The antibody in this tutorial covers a largely helical surface of the Paramecium DNA/RNA-binding protein Alba-like domain-containing protein. Phenylalanine, valine and isoleucine side chains form a hydrophobic patch there, bordered by a short strand, a loop and several basic residues.

The target sequence is: MDQKKKNPIDPKDKVFQLRGSAKPRTSYFVSKIFLKKFDEVEIHALGDAISGAVRCAETLQRQGLATIQKIETLTQQLENRQKVKIIVSLKVTPDGKRRINEEIKQ

The starting antibody Fv is: VH: QVQLVQSGAEVKKPGASVKVSCKASGYTFTDYYIHWVRQAPGQGLEWMGYISAKSGKTNYHQNFKDRVTMTRDTSISTAYMELSRLRSDDTAVYYCARDLQHSDVNFPFDPWGQGTTVTVSS VL: DIVMSQSPSSLSASVGDRVTITCKSSQSLPQSFFGLASLAWYQQKPGKSPKLLIYWGRLRASGVPDRFSGSGSGTDFTLTISSLQPEDFATYYCQQSSKGTTFGQGTKLEIK

Structure prediction before any mutation:
Amino acid sequence: MDQKKKNPIDPKDKVFQLRGSAKPRTSYFVSKIFLKKFDEVEIHALGDAISGAVRCAETLQRQGLATIQKIETLTQQLENRQKVKIIVSLKVTPDGKRRINEEIKQ
Amino acid sequence: QVQLVQSGAEVKKPGASVKVSCKASGYTFTDYYIHWVRQAPGQGLEWMGYISAKSGKTNYHQNFKDRVTMTRDTSISTAYMELSRLRSDDTAVYYCARDLQHSDVNFPFDPWGQGTTVTVSS
Amino acid sequence: DIVMSQSPSSLSASVGDRVTITCKSSQSLPQSFFGLASLAWYQQKPGKSPKLLIYWGRLRASGVPDRFSGSGSGTDFTLTISSLQPEDFATYYCQQSSKGTTFGQGTKLEIK
């Protein structure tokens, strides 16, 4: 009873890099598109963008759209400086998938 | 369910004006821009400009700014494009298309209206 | 205006073929805050309006078959149809929206 497999998904396809200048509403919306398409999203953020990533992830979980699966921190070396990085992994909930599909008709 | 429905075909003489309507349904009209794109017979797509459904602000391509007026009526979820001083080379199919209004994300056009054929002949 | 140049202008292909259409911009298309280019692909059949296939350079629109894929960055972008179907014979347009809006001139895909 197996359905035909979808096209292979490069693991990096579910990743997006949040920038400090990104607005919260837009970050939340883009995350919902990724959850709709891939059932998962992996949000990467450096330095000033870290608080936005945490806010976005917590909002998705509080609304019941996704659950936070992993939070990872590391120091990334960039030329002549170091930046703290966060990686937040989320998985869409069954109710979240339904609600996002009703909201976003793309 | 998300749909843009345009007014019917028009036949005009040079020097006249045409006003094409684009009625939106199935979504919150004021959350989006409406773009206008035309296509002359056998040619590609030519962007004319947009209007913000929320504010009514417009942005016209330089080639059309002297002759085009874009308006909207939020009470009936309808956008309008009026092109004046028509010439024979304005003969084309005119499309409206929806674009999500976000400040830092550039969305594609989805959906498009069915098109309105405007024929300008003497 | 950013000029979008498509190649080829037309091509003939058979059902089942792998087809690649290229779009080149006159300026590099900067990526958004999310690492995605403001580049879309549309399909247009005769007498019909354009239909969105791919947006942000690589994301497939709802209802678009998975044989359609987009790739590229900077100035060079491609649309690939992995196994051509009879309903895929159409004209394809790329579109940039990072600085104003500009369409490519189109690529007509015909049945061999």

Every structure and outcome here comes from computation, and none of these antibodies has been made or assayed. The prefixes H: and L: mark the heavy and light chains, residues without a prefix belong to the target, and numbering is sequential along each chain. Each candidate is built on, and compared with, the best design so far, called the incumbent.

## Candidate 1

Q: What happens with H:V105N in CDR-H3 and L:S62N in CDR-L2?

A: Predicted affinity falls, and the starting design remains the incumbent. H:Val105 grazes Thr26 and Val30, while L:Ser62 has no lasting contact. The candidate cannot be placed reliably on the target. A polar amide may suit the edge of the hydrophobic patch poorly, but either substitution could be responsible.

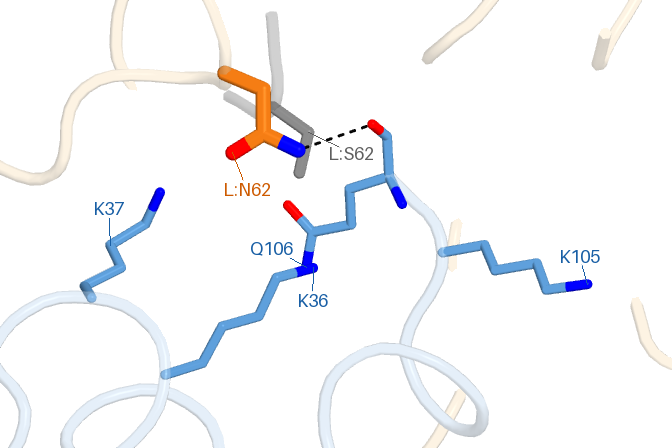
L:S62N is shown with Lys36, Lys37, Lys105 and Gln106, with the old side chain in gray, the new one in orange and target residues in blue. Each close-up shows one of several predicted models, with close polar atoms joined by dashes; a bond that most other predictions lack is treated as absent in the text.

## Candidate 2

Q: How does L:W56R in CDR-L2 fare?

A: Predicted affinity falls sharply, so the tryptophan stays. L:Trp56 rests against Ile33, whereas the arginine version has no dependable binding position. The likely cause is that a charged, flexible side chain cannot replace a broad ring on a nonpolar surface.

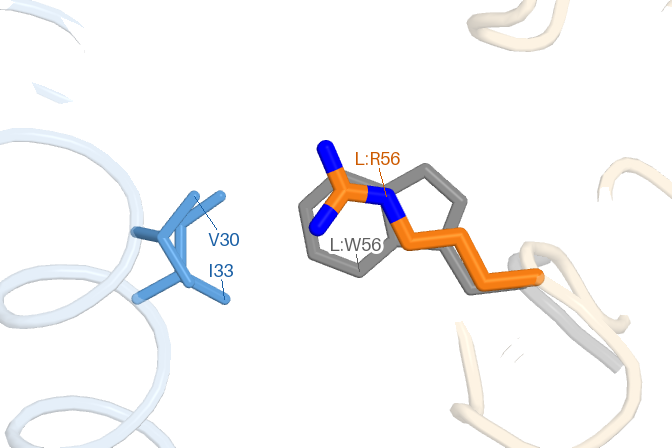
L:W56R is overlaid on the incumbent's pose beside Val30 and Ile33.

## Candidate 3

Q: What does H:S103D do in CDR-H3?

A: Predicted affinity is about the same, and the substitution is not kept. The serine has no regular partner, and the aspartate forms a salt bridge with Arg25. The cost of drawing two charges away from water may cancel their attraction.

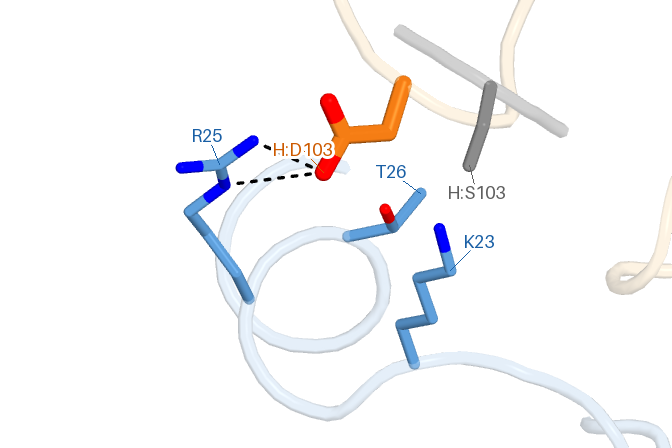
H:S103D appears with Lys23, Arg25 and Thr26.

## Candidate 4

Q: What follows from pairing H:V105L with H:F107D in CDR-H3?

A: There is a large fall in predicted affinity, and both are dropped. In the incumbent, H:Phe107 lies against Phe29 and Ile33, and H:Val105 brushes Thr26 and Val30. The candidate yields no trustworthy pose. A carboxylate facing hydrophobic residues is a plausible cause, although the leucine's effect cannot be separated from it.

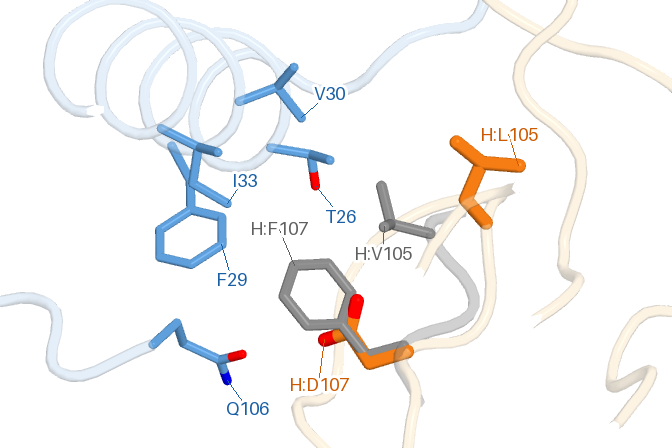
H:V105L and H:F107D are overlaid on the incumbent's pose near Thr26, Phe29, Val30 and Ile33.

## Candidate 5

Q: What is the effect of L:P30D in CDR-L1?

A: Predicted affinity rises, and this candidate becomes the incumbent. The proline makes no consistent contact, but L:Asp30 forms a salt bridge with Arg19 in the target's loop. The backbones of L:Gln31 and L:Ser32 also gain hydrogen bonds to Arg19, while L:Phe34 loses contact with Phe16, Ser27 and Val30. The benefit may come from the new charge, from freeing the backbone of proline's constraint, or from both.

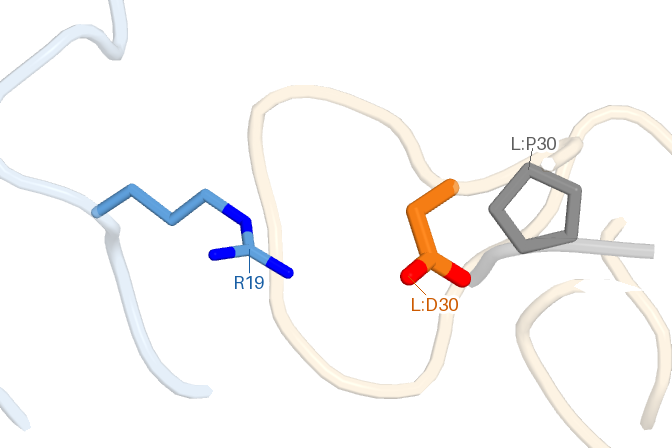
L:P30D is shown with Arg19.

## Candidate 6

Q: How does H:S103D behave alongside L:Asp30?

A: Predicted affinity holds roughly level, so the incumbent stands. Neither serine nor aspartate engages the target steadily here. In CDR-L1, the salt bridge and two neighbouring residues' backbone bonds to Arg19 disappear, while L:Phe33 gains a backbone bond to it. This suggests that the loop has more than one comparable way to hold Arg19.

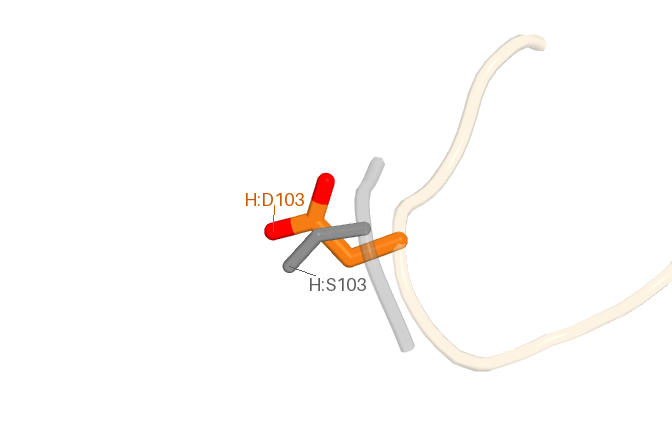
H:S103D is shown with no target residue close enough to draw.

## Candidate 7

Q: What comes of L:S32I in CDR-L1?

A: Predicted affinity hardly moves, and serine is retained. L:Ser32 bonds to Arg19 backbone to backbone and touches Ala22, whereas isoleucine only skims Arg19. The L:Asp30 salt bridge is lost too. New contacts may compensate, as L:Phe33 bonds to the Arg19 backbone and L:Phe34 meets Phe16 and Thr26.

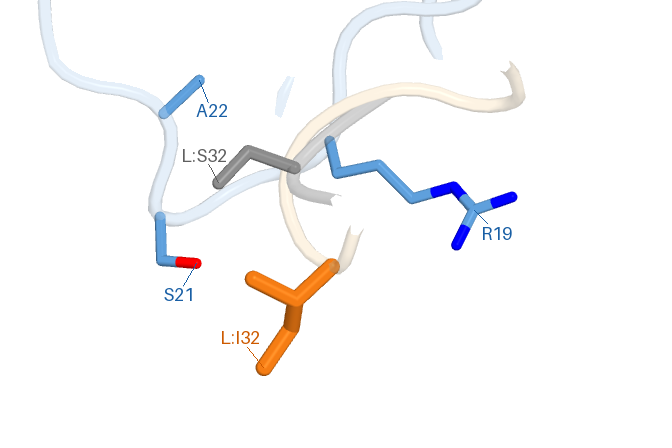
L:S32I appears with Arg19, Ser21 and Ala22.

## Candidate 8

Q: How does the design respond to L:L59Y in CDR-L2?

A: Predicted affinity is essentially unchanged, and leucine stays. L:Leu59 sits against Phe34 and Phe38. Tyrosine contacts Asp13, Lys37 and Phe38 and hydrogen-bonds to the Asp13 backbone. Meanwhile, L:Arg58 loses its own bond to that backbone and L:Asp30 loses its salt bridge, so the exchange seems to be an even one.

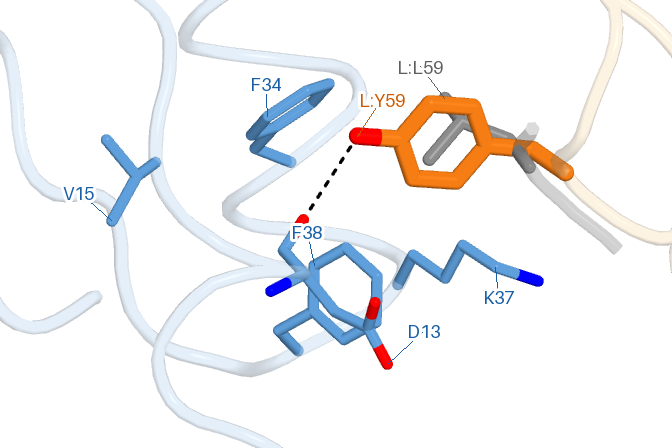
L:L59Y is shown among Asp13, Val15, Phe34, Lys37 and Phe38.

## Candidate 9

Q: What does H:Y27D do in CDR-H1?

A: Predicted affinity stays about where it is, and the substitution is set aside. Neither residue has a persistent target contact in this comparison, which probably explains the indifference. Elsewhere, L:Tyr55 gains a contact with Lys37.

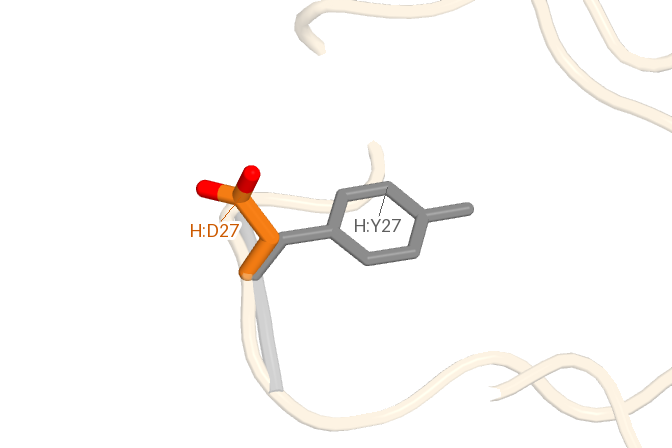
H:Y27D is shown with the incumbent overlaid on the candidate's pose and no target residue near enough to draw.

## Candidate 10

Q: What happens with L:Q31T in CDR-L1?

A: Predicted affinity rises greatly, making this the new incumbent. Threonine makes the same backbone hydrogen bond to Arg19 as glutamine. Farther away, L:Tyr55 now meets Ile33 and L:Trp56 meets Phe34. The short, branched side chain may steady the loop and help seat the light chain, but the local contacts do not explain so large a gain.

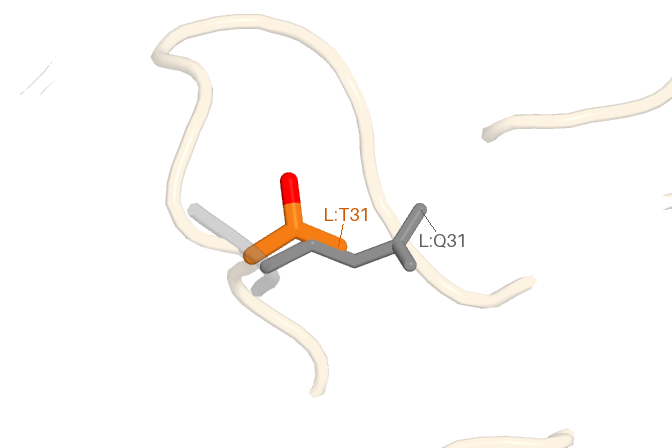
L:Q31T is shown with no target residue within drawing range.

## Candidate 11

Q: How do L:D30W in CDR-L1 and L:L59W in CDR-L2 fare together?

A: Predicted affinity falls steeply, and neither is kept. L:Trp30 gives up the Arg19 salt bridge and finds no other partner, and L:Thr31 loses its backbone bond to Arg19. L:Trp59 preserves leucine's contacts with Phe34, Lys37 and Phe38 and adds Ile33. Disruption around Arg19 seems the likelier cause, though neither substitution is tested alone.

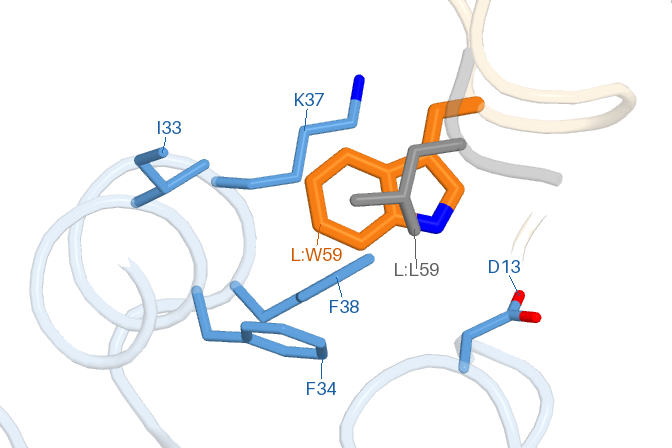
L:L59W appears with Asp13, Ile33, Phe34, Lys37 and Phe38.

## Candidate 12

Q: What is the effect of L:S32Y in CDR-L1?

A: Predicted affinity falls, so serine remains. Both residues bond to the Arg19 backbone and lie against Ser21 and Ala22, leaving the result unexplained by contacts. Isoleucine is tolerated here in an earlier incumbent, so size alone may not be the reason.

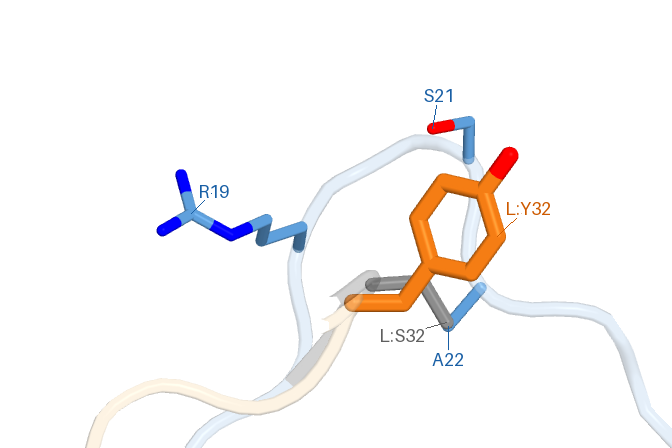
L:S32Y is shown with Arg19, Ser21 and Ala22.

## Candidate 13

Q: What follows from combining L:F34E and L:G35N in CDR-L1?

A: Predicted affinity rises, and both pass into the incumbent. L:Glu34 keeps phenylalanine's backbone bond to Gln17, gives up contact with Leu18 and adds a salt bridge to Arg19. Where glycine has no stable contact, L:Asn35 hydrogen-bonds to the backbone of Val15 and Gln17 and leans on Phe16. Polar groups plausibly suit this strand's available backbone and the arginine beside it, but the credit belongs to the pair.

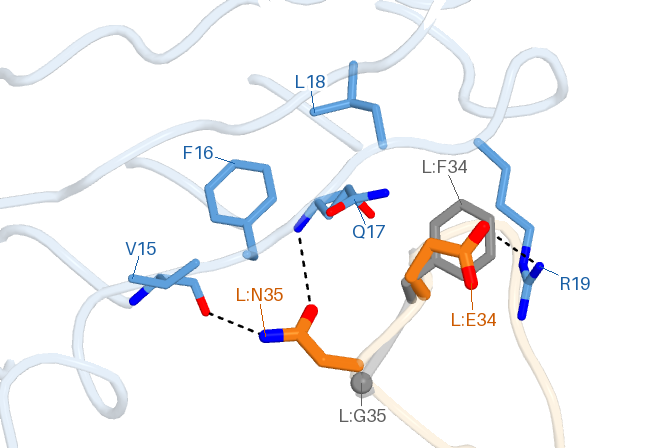
L:F34E and L:G35N are shown beside the target stretch from Val15 to Arg19.

## Candidate 14

Q: What do H:D31K in CDR-H1 and H:S103D in CDR-H3 do together?

A: Predicted affinity shows no clear change, and the incumbent stands. Unlike the aspartate it replaces, H:Lys31 reaches the target, bonding to the Glu103 backbone. H:Asp103 exchanges serine's faint contacts with Lys23 and Thr26 for a salt bridge to Arg25. These polar links may be too exposed to water to add much.

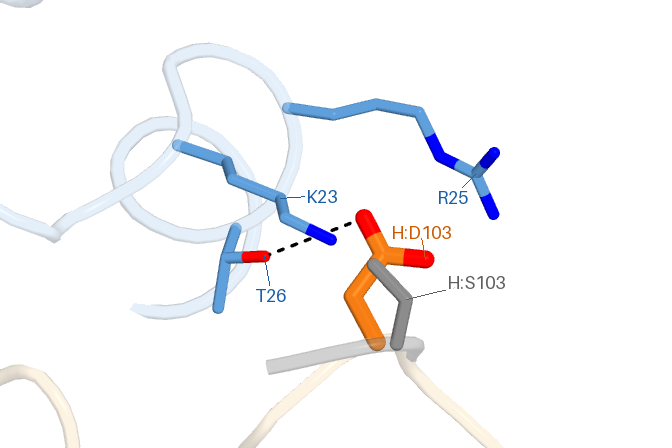
H:S103D is shown near Lys23, Arg25 and Thr26.

## Candidate 15

Q: What comes of H:F107L in CDR-H3 with L:R60W in CDR-L2?

A: Predicted affinity falls a long way, and both are discarded. H:Phe107 lightly touches Phe29, a contact that leucine lacks. L:Arg60 bonds through its backbone to Lys37, whereas L:Trp60 lies against Gln17 and Arg19 in a different binding pose. The pair apparently unsettles the whole arrangement, and each substitution's share is unknown.

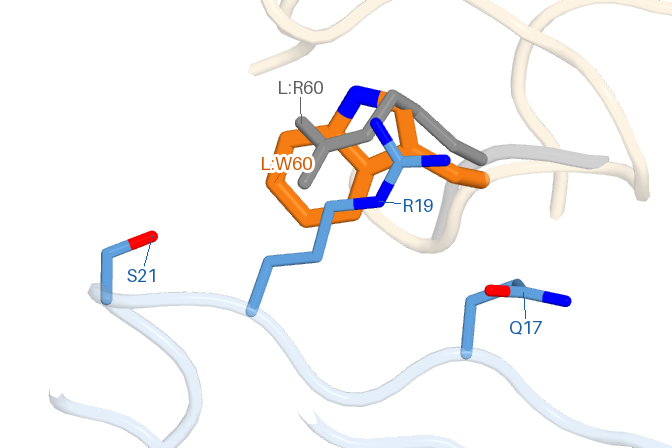
L:R60W appears with Gln17, Arg19 and Ser21, with the incumbent overlaid on the candidate's pose.

## Candidate 16

Q: How does H:S103D fare by itself in this incumbent?

A: Predicted affinity is much the same, and serine is kept. Aspartate replaces glancing contacts with Lys23 and Thr26 by a hydrogen bond to Thr26. Its partner varies from one candidate to another, which suggests a loosely held position.

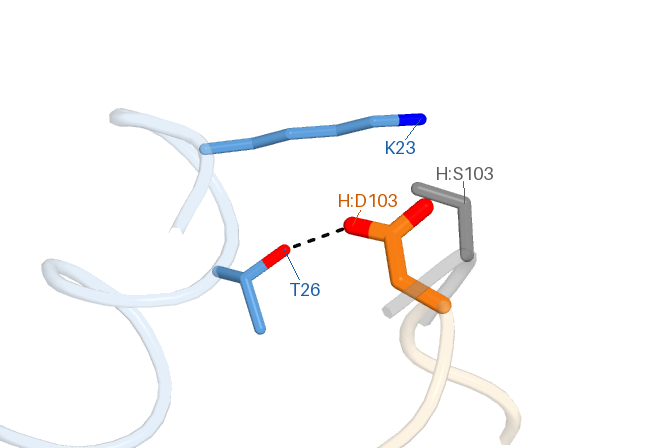
H:S103D is shown with Lys23 and Thr26.

## The resulting design

Candidate 13 is the best overall. It carries L:P30D, L:Q31T, L:F34E and L:G35N, its interface is modelled with confidence, and its predicted affinity is far above that of the start.

Its sequence is: VH: QVQLVQSGAEVKKPGASVKVSCKASGYTFTDYYIHWVRQAPGQGLEWMGYISAKSGKTNYHQNFKDRVTMTRDTSISTAYMELSRLRSDDTAVYYCARDLQHSDVNFPFDPWGQGTTVTVSS VL: DIVMSQSPSSLSASVGDRVTITCKSSQSLDTSFENLASLAWYQQKPGKSPKLLIYWGRLRASGVPDRFSGSGSGTDFTLTISSLQPEDFATYYCQQSSKGTTFGQGTKLEIK

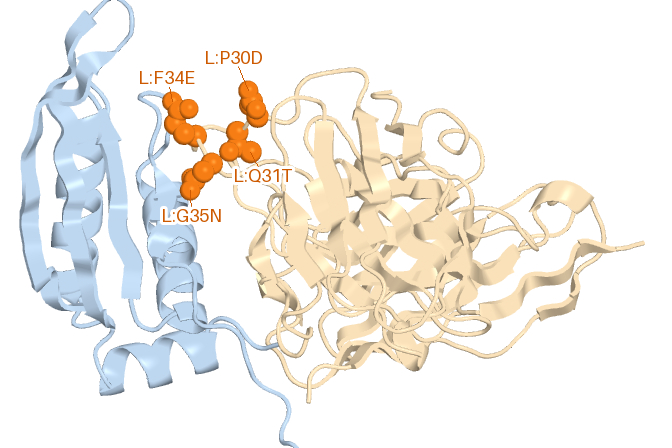
The whole complex is shown with the target in pale blue, the antibody in pale orange and the side chains that differ from the start as orange spheres.

Along the target's strand and loop, the predictions favor a polar CDR-L1. Acidic L:Asp30 and L:Glu34 pair with Arg19, and L:Asn35 bonds to the backbone of Val15 and Gln17. L:Thr31 is strongly preferred to glutamine, and L:Ser32 is bettered by neither larger residue tried.

On the hydrophobic patch, they favor aromatic and aliphatic side chains. L:Phe33 nestles among Phe16, Leu18 and Val30, L:Trp56 covers Val30, Ile33 and Phe34, and L:Leu36, L:Tyr55 and L:Leu59 extend that cover. H:Leu100 and H:His102 meet Phe29, and H:Val105 meets Thr26. Hydrogen bonds from L:Arg58 and the backbone of L:Arg60 secure the margin.

The predictions argue against arginine in place of L:Trp56 and tyrosine in place of L:Ser32. With less certainty, because the evidence comes from pairs, they discourage replacing H:Val105 or H:Phe107 and putting tryptophan in place of L:Asp30 or L:Arg60. Extra polar contacts at the rim, such as those made by H:Asp103, bring no clear predicted benefit.